# Nanobody mutations at a loop-rich site on SecB

A phenylalanine in a loop of the Lactobacillaceae protein-export chaperone SecB sits at the heart of the site addressed here by a 115-residue nanobody. All structures and binding effects below come from computation, not measurement.

Target: MTVLNFEGYRVTNMSYTQNDNFKKPQENLSFNPKFGVRLVTDDVNKAKVILTFASENELPFNVKVTLEGNFKYNASEDEINFGFEKLLRKNATAILFPYLRAIVSQLTTMGNEYQPLLIPAMNIGALLEKKEENNENSETK

Starting nanobody: QVQLQESGGGLVQAGGSLRLSCAASGSLADSLAATWYRQAPGKQREWVATMILLTQLYYASSVEGRFTLSRDNAKNTVYLQMNSLKPEDTAVYYCNLKDLDGRYWGQGTQVTVSS

Predicted complex (target, then binder):
């Protein structure tokens, strides 16, 4: 049985700028923020998960936050298989996501001009896993 | 697959109020944006109002100050409160949700404002 131990996170990027060119939606609203997750497994029992949120050019402000979470797991080499990385990515993202939500809220609050951006509690791990599979299919071959 | 059901439309006299509801079959918390559009007979569909995530609210100039968006995540419902209604607000109102996978539409609810 694999146990994922969360060992903390750090913020590796945090930016907020005003969008001087913001224009109210007129016909079709486009809001396509970037949610990204990357898994880095340098050692057998250690993983880093990098979680990114970015919103650019679609709101009165631009915001970008990147977190790096550190994890340990206790799986033998025989237990590691193709689906293990997806499960690890999903679970680590679920652990990190509340921190991302809090940081985005705090950062956008500090702008003190617009309503803070509040990301709801969503099943982001499952949604990003689906998006990751689509991107892999597009980029392979 | 998210399914949407609008309700709350009807016939109302000018100056009156209606509240439209857009109930989602899935978790509304997974949505990035919720938008109301409207379409009158013989006209193109018109953007009315958009909520991005929980707090970013935008309104078309024609409805600003009269219409208000809100949401209730426990009920998986987005609301459009329409006050000071005018005959030109007569249309079928459509709810649209956008998540990471795509956009979803409801069937629409008729709003008719008589003078």

That phenylalanine, target Phe31, meets the binder's CDR1 and CDR2 loops, and CDR2 also runs along target residues 115–120. Numbering is sequential along each chain and follows no antibody scheme. Each variant is compared with its parent, the best design up to that point.

## p.Leu32Asn/p.Tyr58Gly

Predicted binding with p.Leu32Asn/p.Tyr58Gly falls sharply. In the parent, CDR1 Leu32 touches target Phe31 and Pro33, while CDR2 Tyr58 lies against target Phe22, Pro25, Leu59 and Pro60. The variant cannot be placed reliably, plausibly because it gives up two hydrophobic contact surfaces at once.

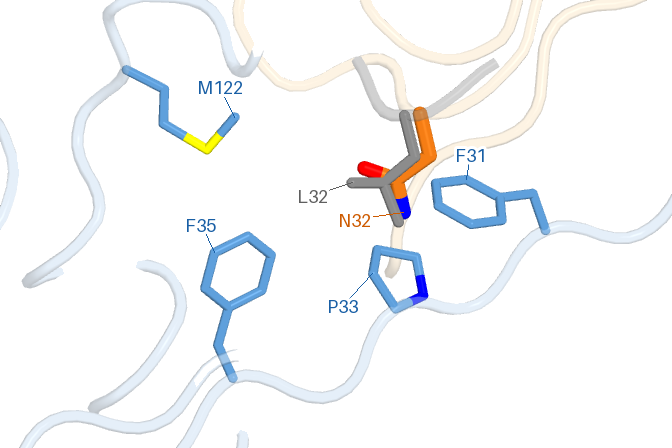
Binder p.Leu32Asn near target Phe31 and Pro33, with the old side chain gray, the new one orange and target residues blue. In every panel, a dashed line is a polar contact in that particular model; only those that persist from model to model count as bonds in the text.

## p.Tyr58His/p.Leu100Ala

The pair p.Tyr58His/p.Leu100Ala is expected to make a much looser binder. His58 trades tyrosine's partners for target Leu29, whereas Ala100 in CDR3 still reaches target Leu127. The smaller, more polar histidine may suit the nonpolar patch poorly.

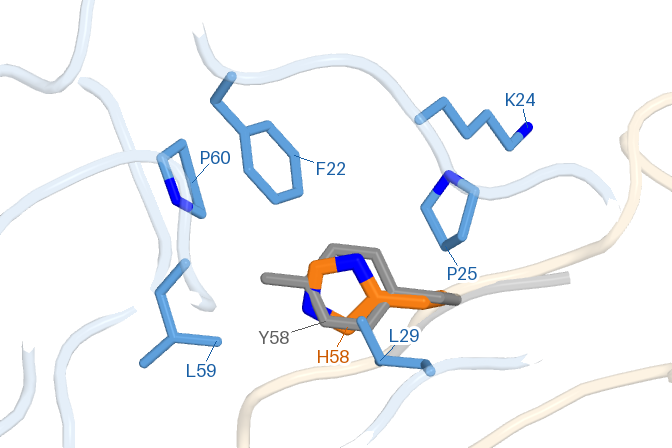
Binder p.Tyr58His near target Phe22, Pro25, Leu29 and Leu59.

## p.Leu53Asp/p.Tyr58His

Here p.Leu53Asp/p.Tyr58His greatly lowers predicted binding. CDR2 Leu53 leaves target Phe31, Leu117 and Pro120, its aspartate replacement hydrogen-bonds to the target Leu118 backbone, and His58 again meets target Leu29. The pose shifts and binder Leu54 loses its backbone bond to Leu118, suggesting that charge fits badly among these hydrophobic residues.

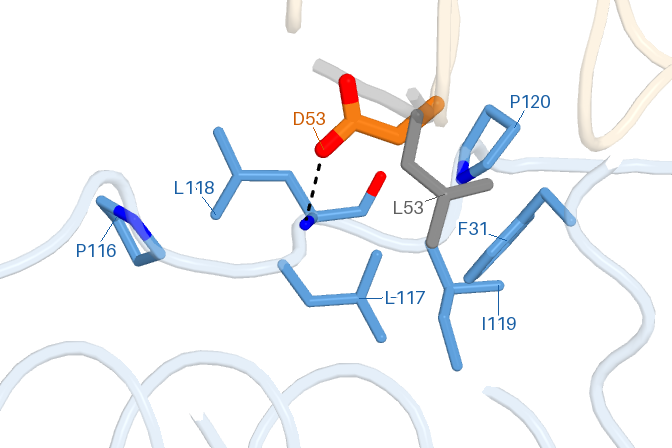
Binder p.Leu53Asp near target Phe31, Leu117, Leu118 and Pro120.

## p.Gln56Pro/p.Leu100Phe

With p.Gln56Pro/p.Leu100Phe, predicted binding goes up, and this variant becomes the parent. The larger Phe100 keeps target Leu127 and adds target Phe35. In CDR2, Pro56 only grazes target Gln115, giving up glutamine's hydrogen bond there and its contacts with target Leu59, Phe61 and Leu117. Added aromatic contact or a stiffer loop could explain the gain.

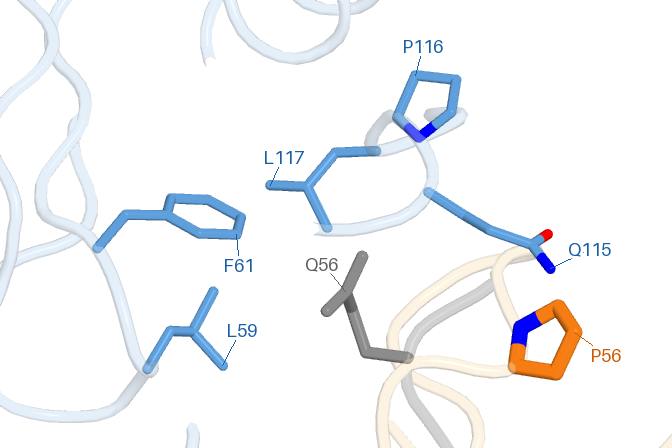
Binder p.Gln56Pro near target Phe61, Gln115 and Leu117.

## p.Leu53Ile/p.Phe100Val

The pair p.Leu53Ile/p.Phe100Val likely makes a far looser binder. No dependable pose shows what replaces the contacts of Leu53 with target Phe31, Ile119 and Pro120, or of Phe100 with target Phe35 and Leu127. Both replacements are hydrophobic but β-branched, so shape or reach may matter.

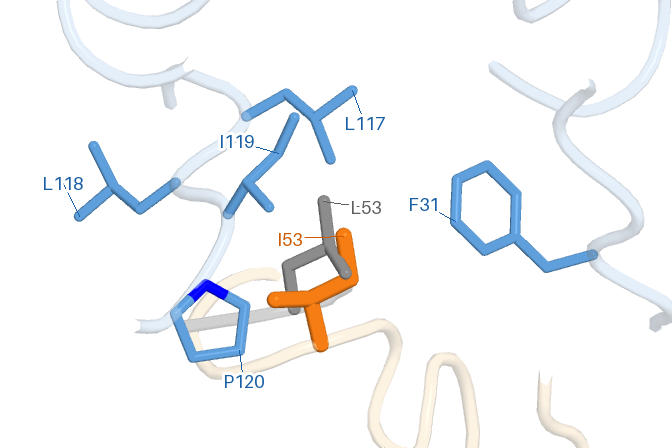
Binder p.Leu53Ile near target Phe31, Ile119 and Pro120.

## p.Ile52Asp/p.Phe100Trp

Here p.Ile52Asp/p.Phe100Trp steeply lowers predicted binding. The nanobody docks differently: CDR2 Asp52 forms a salt bridge with target Lys24, abandoning isoleucine's contacts with target Phe31, Leu59 and Leu117. Trp100 leaves target Leu127 for a broad surface including Phe31, Phe53 and Met122. These new contacts apparently do not compensate for the original arrangement.

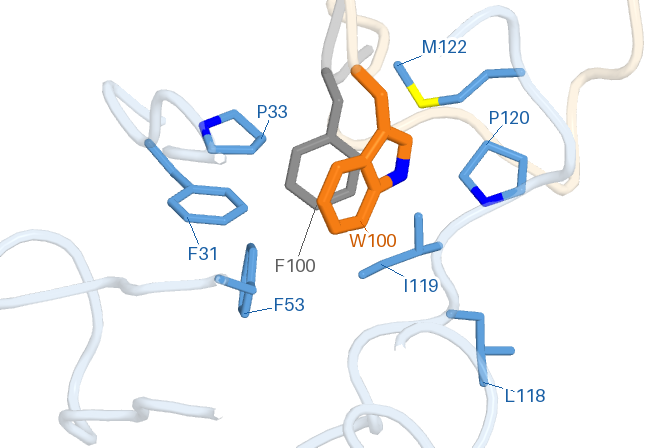
Binder p.Phe100Trp near target Phe31, Phe53 and Met122, with the old binder laid onto the new pose.

## p.Ile52Thr/p.Leu53Pro

Predicted binding with p.Ile52Thr/p.Leu53Pro drops heavily. Both parental side chains touch target Phe31, and the model finds no trustworthy placement without them. Threonine offers less nonpolar surface, and proline may distort CDR2.

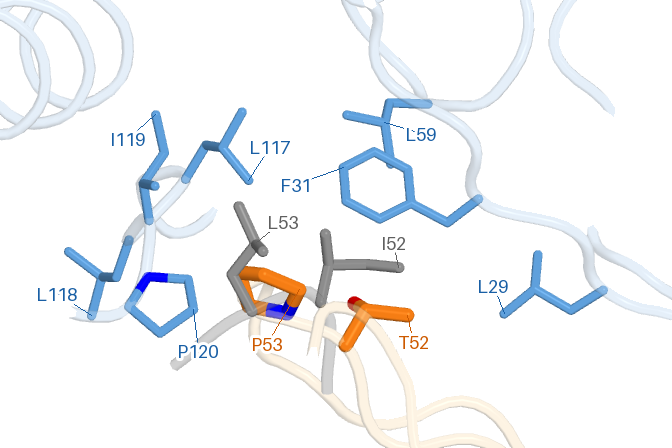
Binder p.Ile52Thr/p.Leu53Pro near target Phe31, Leu117 and Pro120.

## p.Leu32Ile/p.Tyr59Leu

The pair p.Leu32Ile/p.Tyr59Leu is expected to make a looser binder. Ile32 preserves contact with target Phe31 and Pro33, but CDR2 position 59 loses its backbone hydrogen bond to target Lys24 and scarcely meets that residue. The lost bond may contribute, although the mutations are not separated.

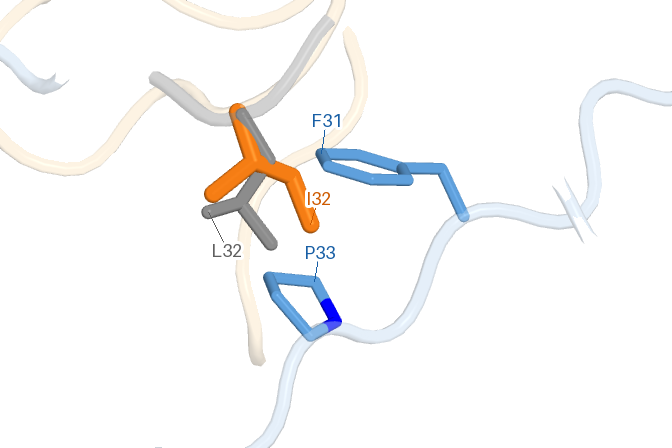
Binder p.Leu32Ile beside target Phe31 and Pro33.

## p.Thr55Ser/p.Leu57Lys

Here p.Thr55Ser/p.Leu57Lys raises predicted binding, and both CDR2 mutations are carried forward. Ser55 keeps threonine's hydrogen bond to the target Pro116 backbone and now pairs backbone to backbone with target Leu118. Lys57 gives up leucine's contacts with target Phe61 and Tyr114, but its backbone bonds to target Gln115. Together they may align CDR2 better with this loop.

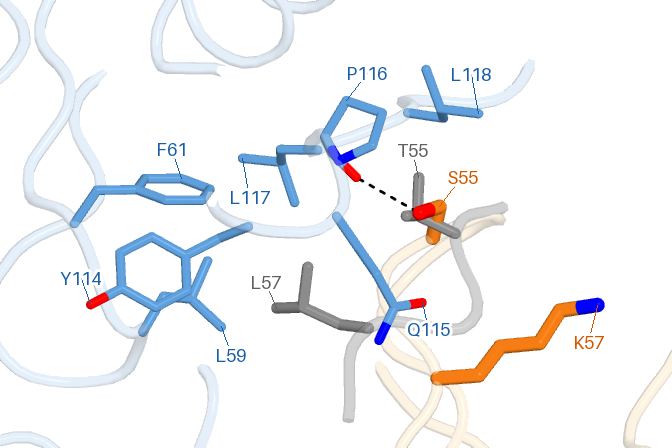
Binder p.Thr55Ser/p.Leu57Lys along target Gln115, Pro116 and Leu118.

## p.Ala29Lys/p.Leu32Gly

With p.Ala29Lys/p.Leu32Gly, predicted binding goes far down. CDR1 position 29 stays peripheral, brushing target Met122. Gly32 loses leucine's contact with target Pro33, and binder Asp30 loses its bond to the target Asn123 backbone. Removing the leucine side chain may unsettle CDR1.

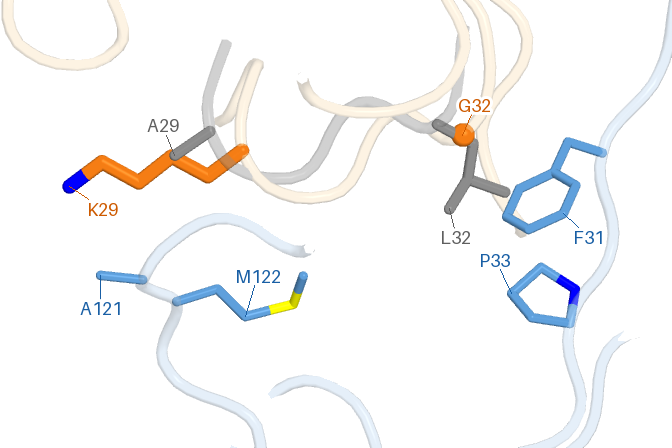
Binder p.Ala29Lys/p.Leu32Gly near target Phe31, Pro33 and Met122.

## p.Thr35Trp/p.Tyr58Val

The pair p.Thr35Trp/p.Tyr58Val likely makes a looser binder. CDR1 Thr35 has no stable partner, and tryptophan only skims target Leu29 and Ser30. Val58 exchanges target Phe22 and Pro25 for Gln26, again suggesting that this patch prefers tyrosine's large ring.

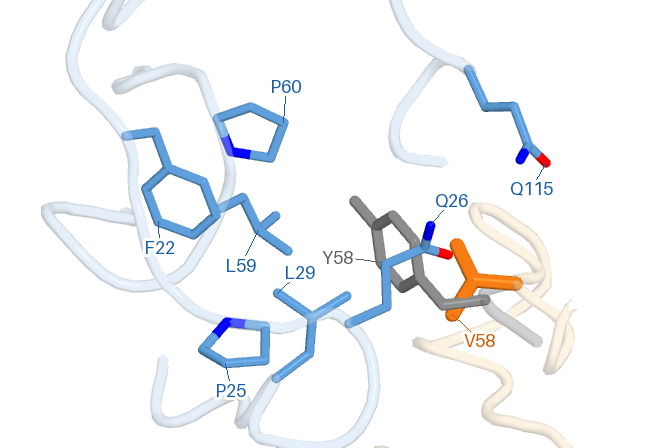
Binder p.Tyr58Val near target Phe22, Pro25 and Gln26.

## p.Ala29Gln/p.Lys57Arg

Here p.Ala29Gln/p.Lys57Arg keeps predicted binding about steady, and the parent is retained. Gln29 turns alanine's faint contacts into firmer ones with target Ala121 and Met122, including a hydrogen bond to the Ala121 backbone. Arg57 preserves the backbone bond to target Gln115. The added contacts bring no evident net benefit.

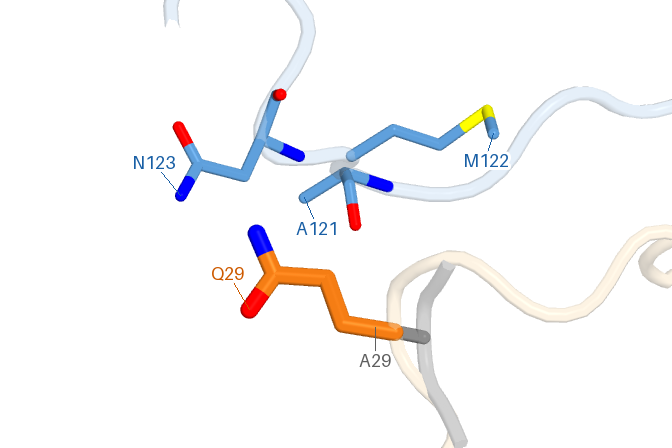
Binder p.Ala29Gln near target Ala121, Met122 and Asn123.

## p.Ala29Ser/p.Leu53Thr

Predicted binding with p.Ala29Ser/p.Leu53Thr declines sharply. Ser29 is as marginal as alanine. Thr53 keeps target Phe31 and Pro120 and bonds to the target Leu118 backbone, but loses target Leu117 and Ile119. A polar bond seems a poor substitute for leucine's fit.

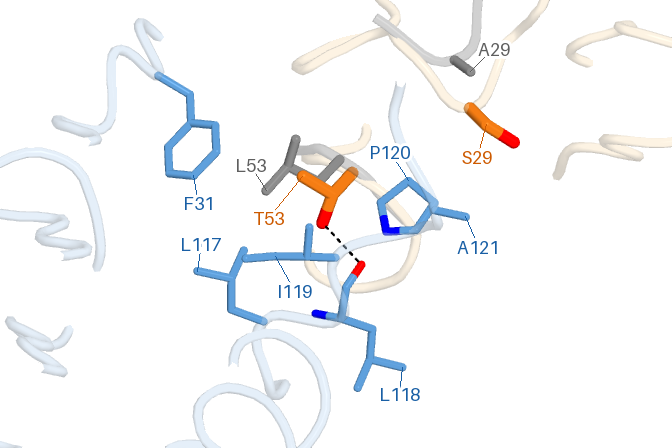
Binder p.Ala29Ser/p.Leu53Thr near target Phe31, Leu117, Ile119 and Ala121.

## p.Ala29Asp/p.Lys57Leu

The pair p.Ala29Asp/p.Lys57Leu likely leaves the binder neither tighter nor looser, and is not kept. Asp29, like alanine, hardly meets target Ala121 and Met122. Leu57 maintains the backbone bond to target Gln115, suggesting that positive charge is dispensable here.

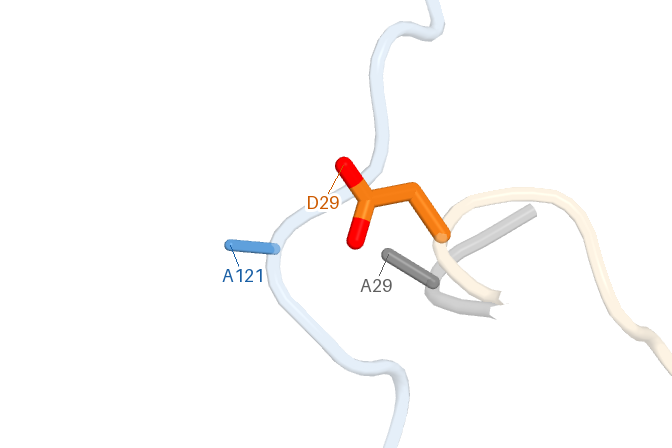
Binder p.Ala29Asp beside target Ala121.

## p.Pro56Gln/p.Lys57Ser

Here p.Pro56Gln/p.Lys57Ser greatly lowers predicted binding. Gln56 regains target Phe61 and a bond to the target Gln115 backbone, but lacks proline's contact with target Leu117. Ser57 loses the bond to Gln115, and binder Ser55 loses its backbone pairing with target Leu118. Proline may help hold CDR2 in register, though serine could share responsibility.

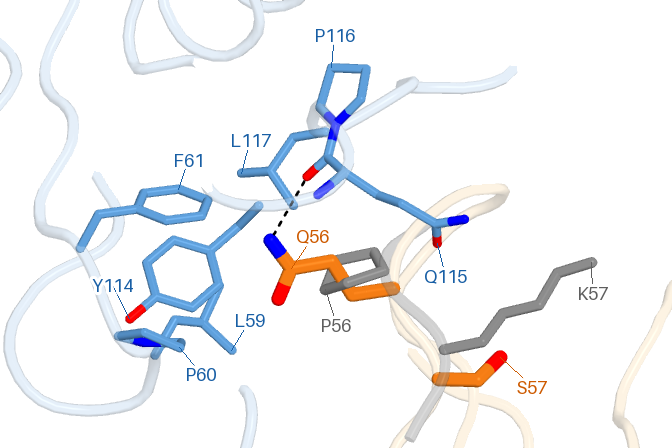
Binder p.Pro56Gln/p.Lys57Ser near target Phe61, Gln115 and Leu117.

## p.Leu54His/p.Ser55Gly

With p.Leu54His/p.Ser55Gly, predicted binding falls steeply. His54 preserves leucine's backbone bond to target Leu118 and its contacts with Leu118 and Pro120. Gly55 loses the bonds to target Pro116 and Leu118, and binder Leu53 slips off Pro120. Glycine's flexibility may loosen this stretch.

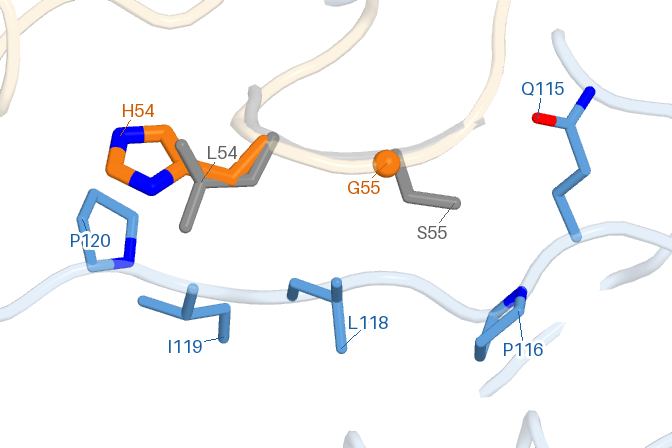
Binder p.Leu54His/p.Ser55Gly along target Pro116, Leu118 and Pro120.

## p.Ala33Arg/p.Arg103Asp

The pair p.Ala33Arg/p.Arg103Asp is expected to make a tighter binder, and becomes the parent. CDR1 Ala33 has no lasting contact, whereas the long arginine lies against target Asn28 and hydrogen-bonds to the target Leu29 backbone. CDR3 position 103 goes from grazing Asn28 to having no stable partner. The new arginine contacts are a plausible cause, but neither mutation is tested alone.

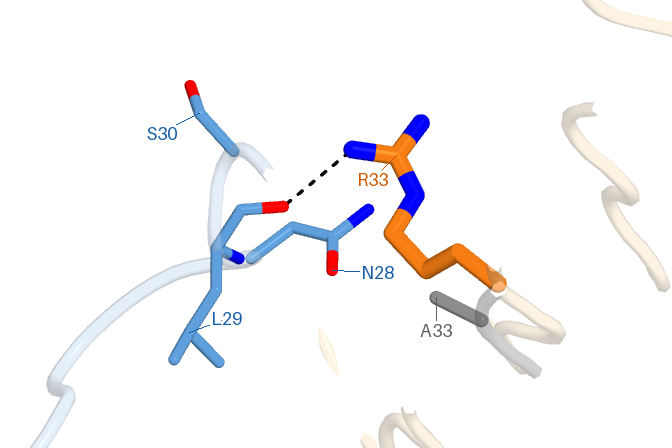
Binder p.Ala33Arg near target Asn28, Leu29 and Ser30.

## The resulting design and its site

The best design overall carries p.Ala33Arg/p.Thr55Ser/p.Gln56Pro/p.Leu57Lys/p.Leu100Phe/p.Arg103Asp. It has a confidently modelled interface and is predicted to bind far better than the starting nanobody.

Final nanobody: QVQLQESGGGLVQAGGSLRLSCAASGSLADSLRATWYRQAPGKQREWVATMILLSPKYYASSVEGRFTLSRDNAKNTVYLQMNSLKPEDTAVYYCNLKDFDGDYWGQGTQVTVSS

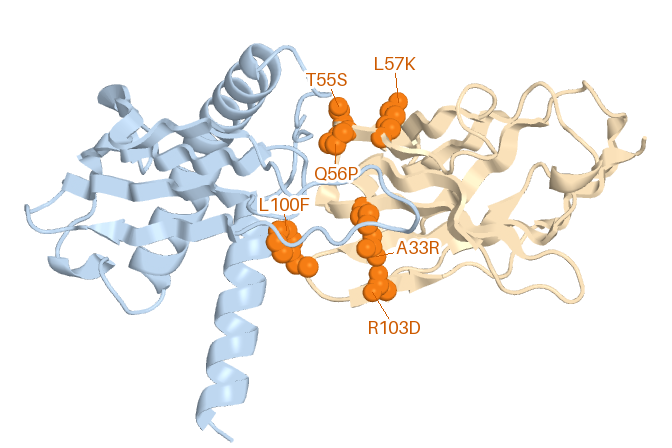
The final complex, with the target pale blue, the binder pale orange and side chains that differ from the start as orange spheres.

The predictions favor hydrophobic side chains around target Phe31, supplied by binder Leu32, Ile52 and Leu53. They also favor large rings at either side: binder Tyr58 against target Phe22 and Pro25, and binder Phe100 against target Phe35 and Leu127.

Along target residues 115–118, the preferred CDR2 makes backbone hydrogen bonds through Leu54, Ser55 and Lys57, with Pro56 between them. Binder Arg33, Thr35, Tyr37 and Thr50 surround target Asn28 with polar groups, while binder Glu64 and Asp101 form salt bridges with target Lys24 and Lys130. Binder position 29 tolerates glutamine or aspartate, and position 57 arginine or leucine.

Because mutations come in pairs, individual preferences remain inferences. The predictions argue against polar or charged residues at binder positions 52 and 53, β-branching at 53, smaller side chains at 58, and glycine at 32 or 55.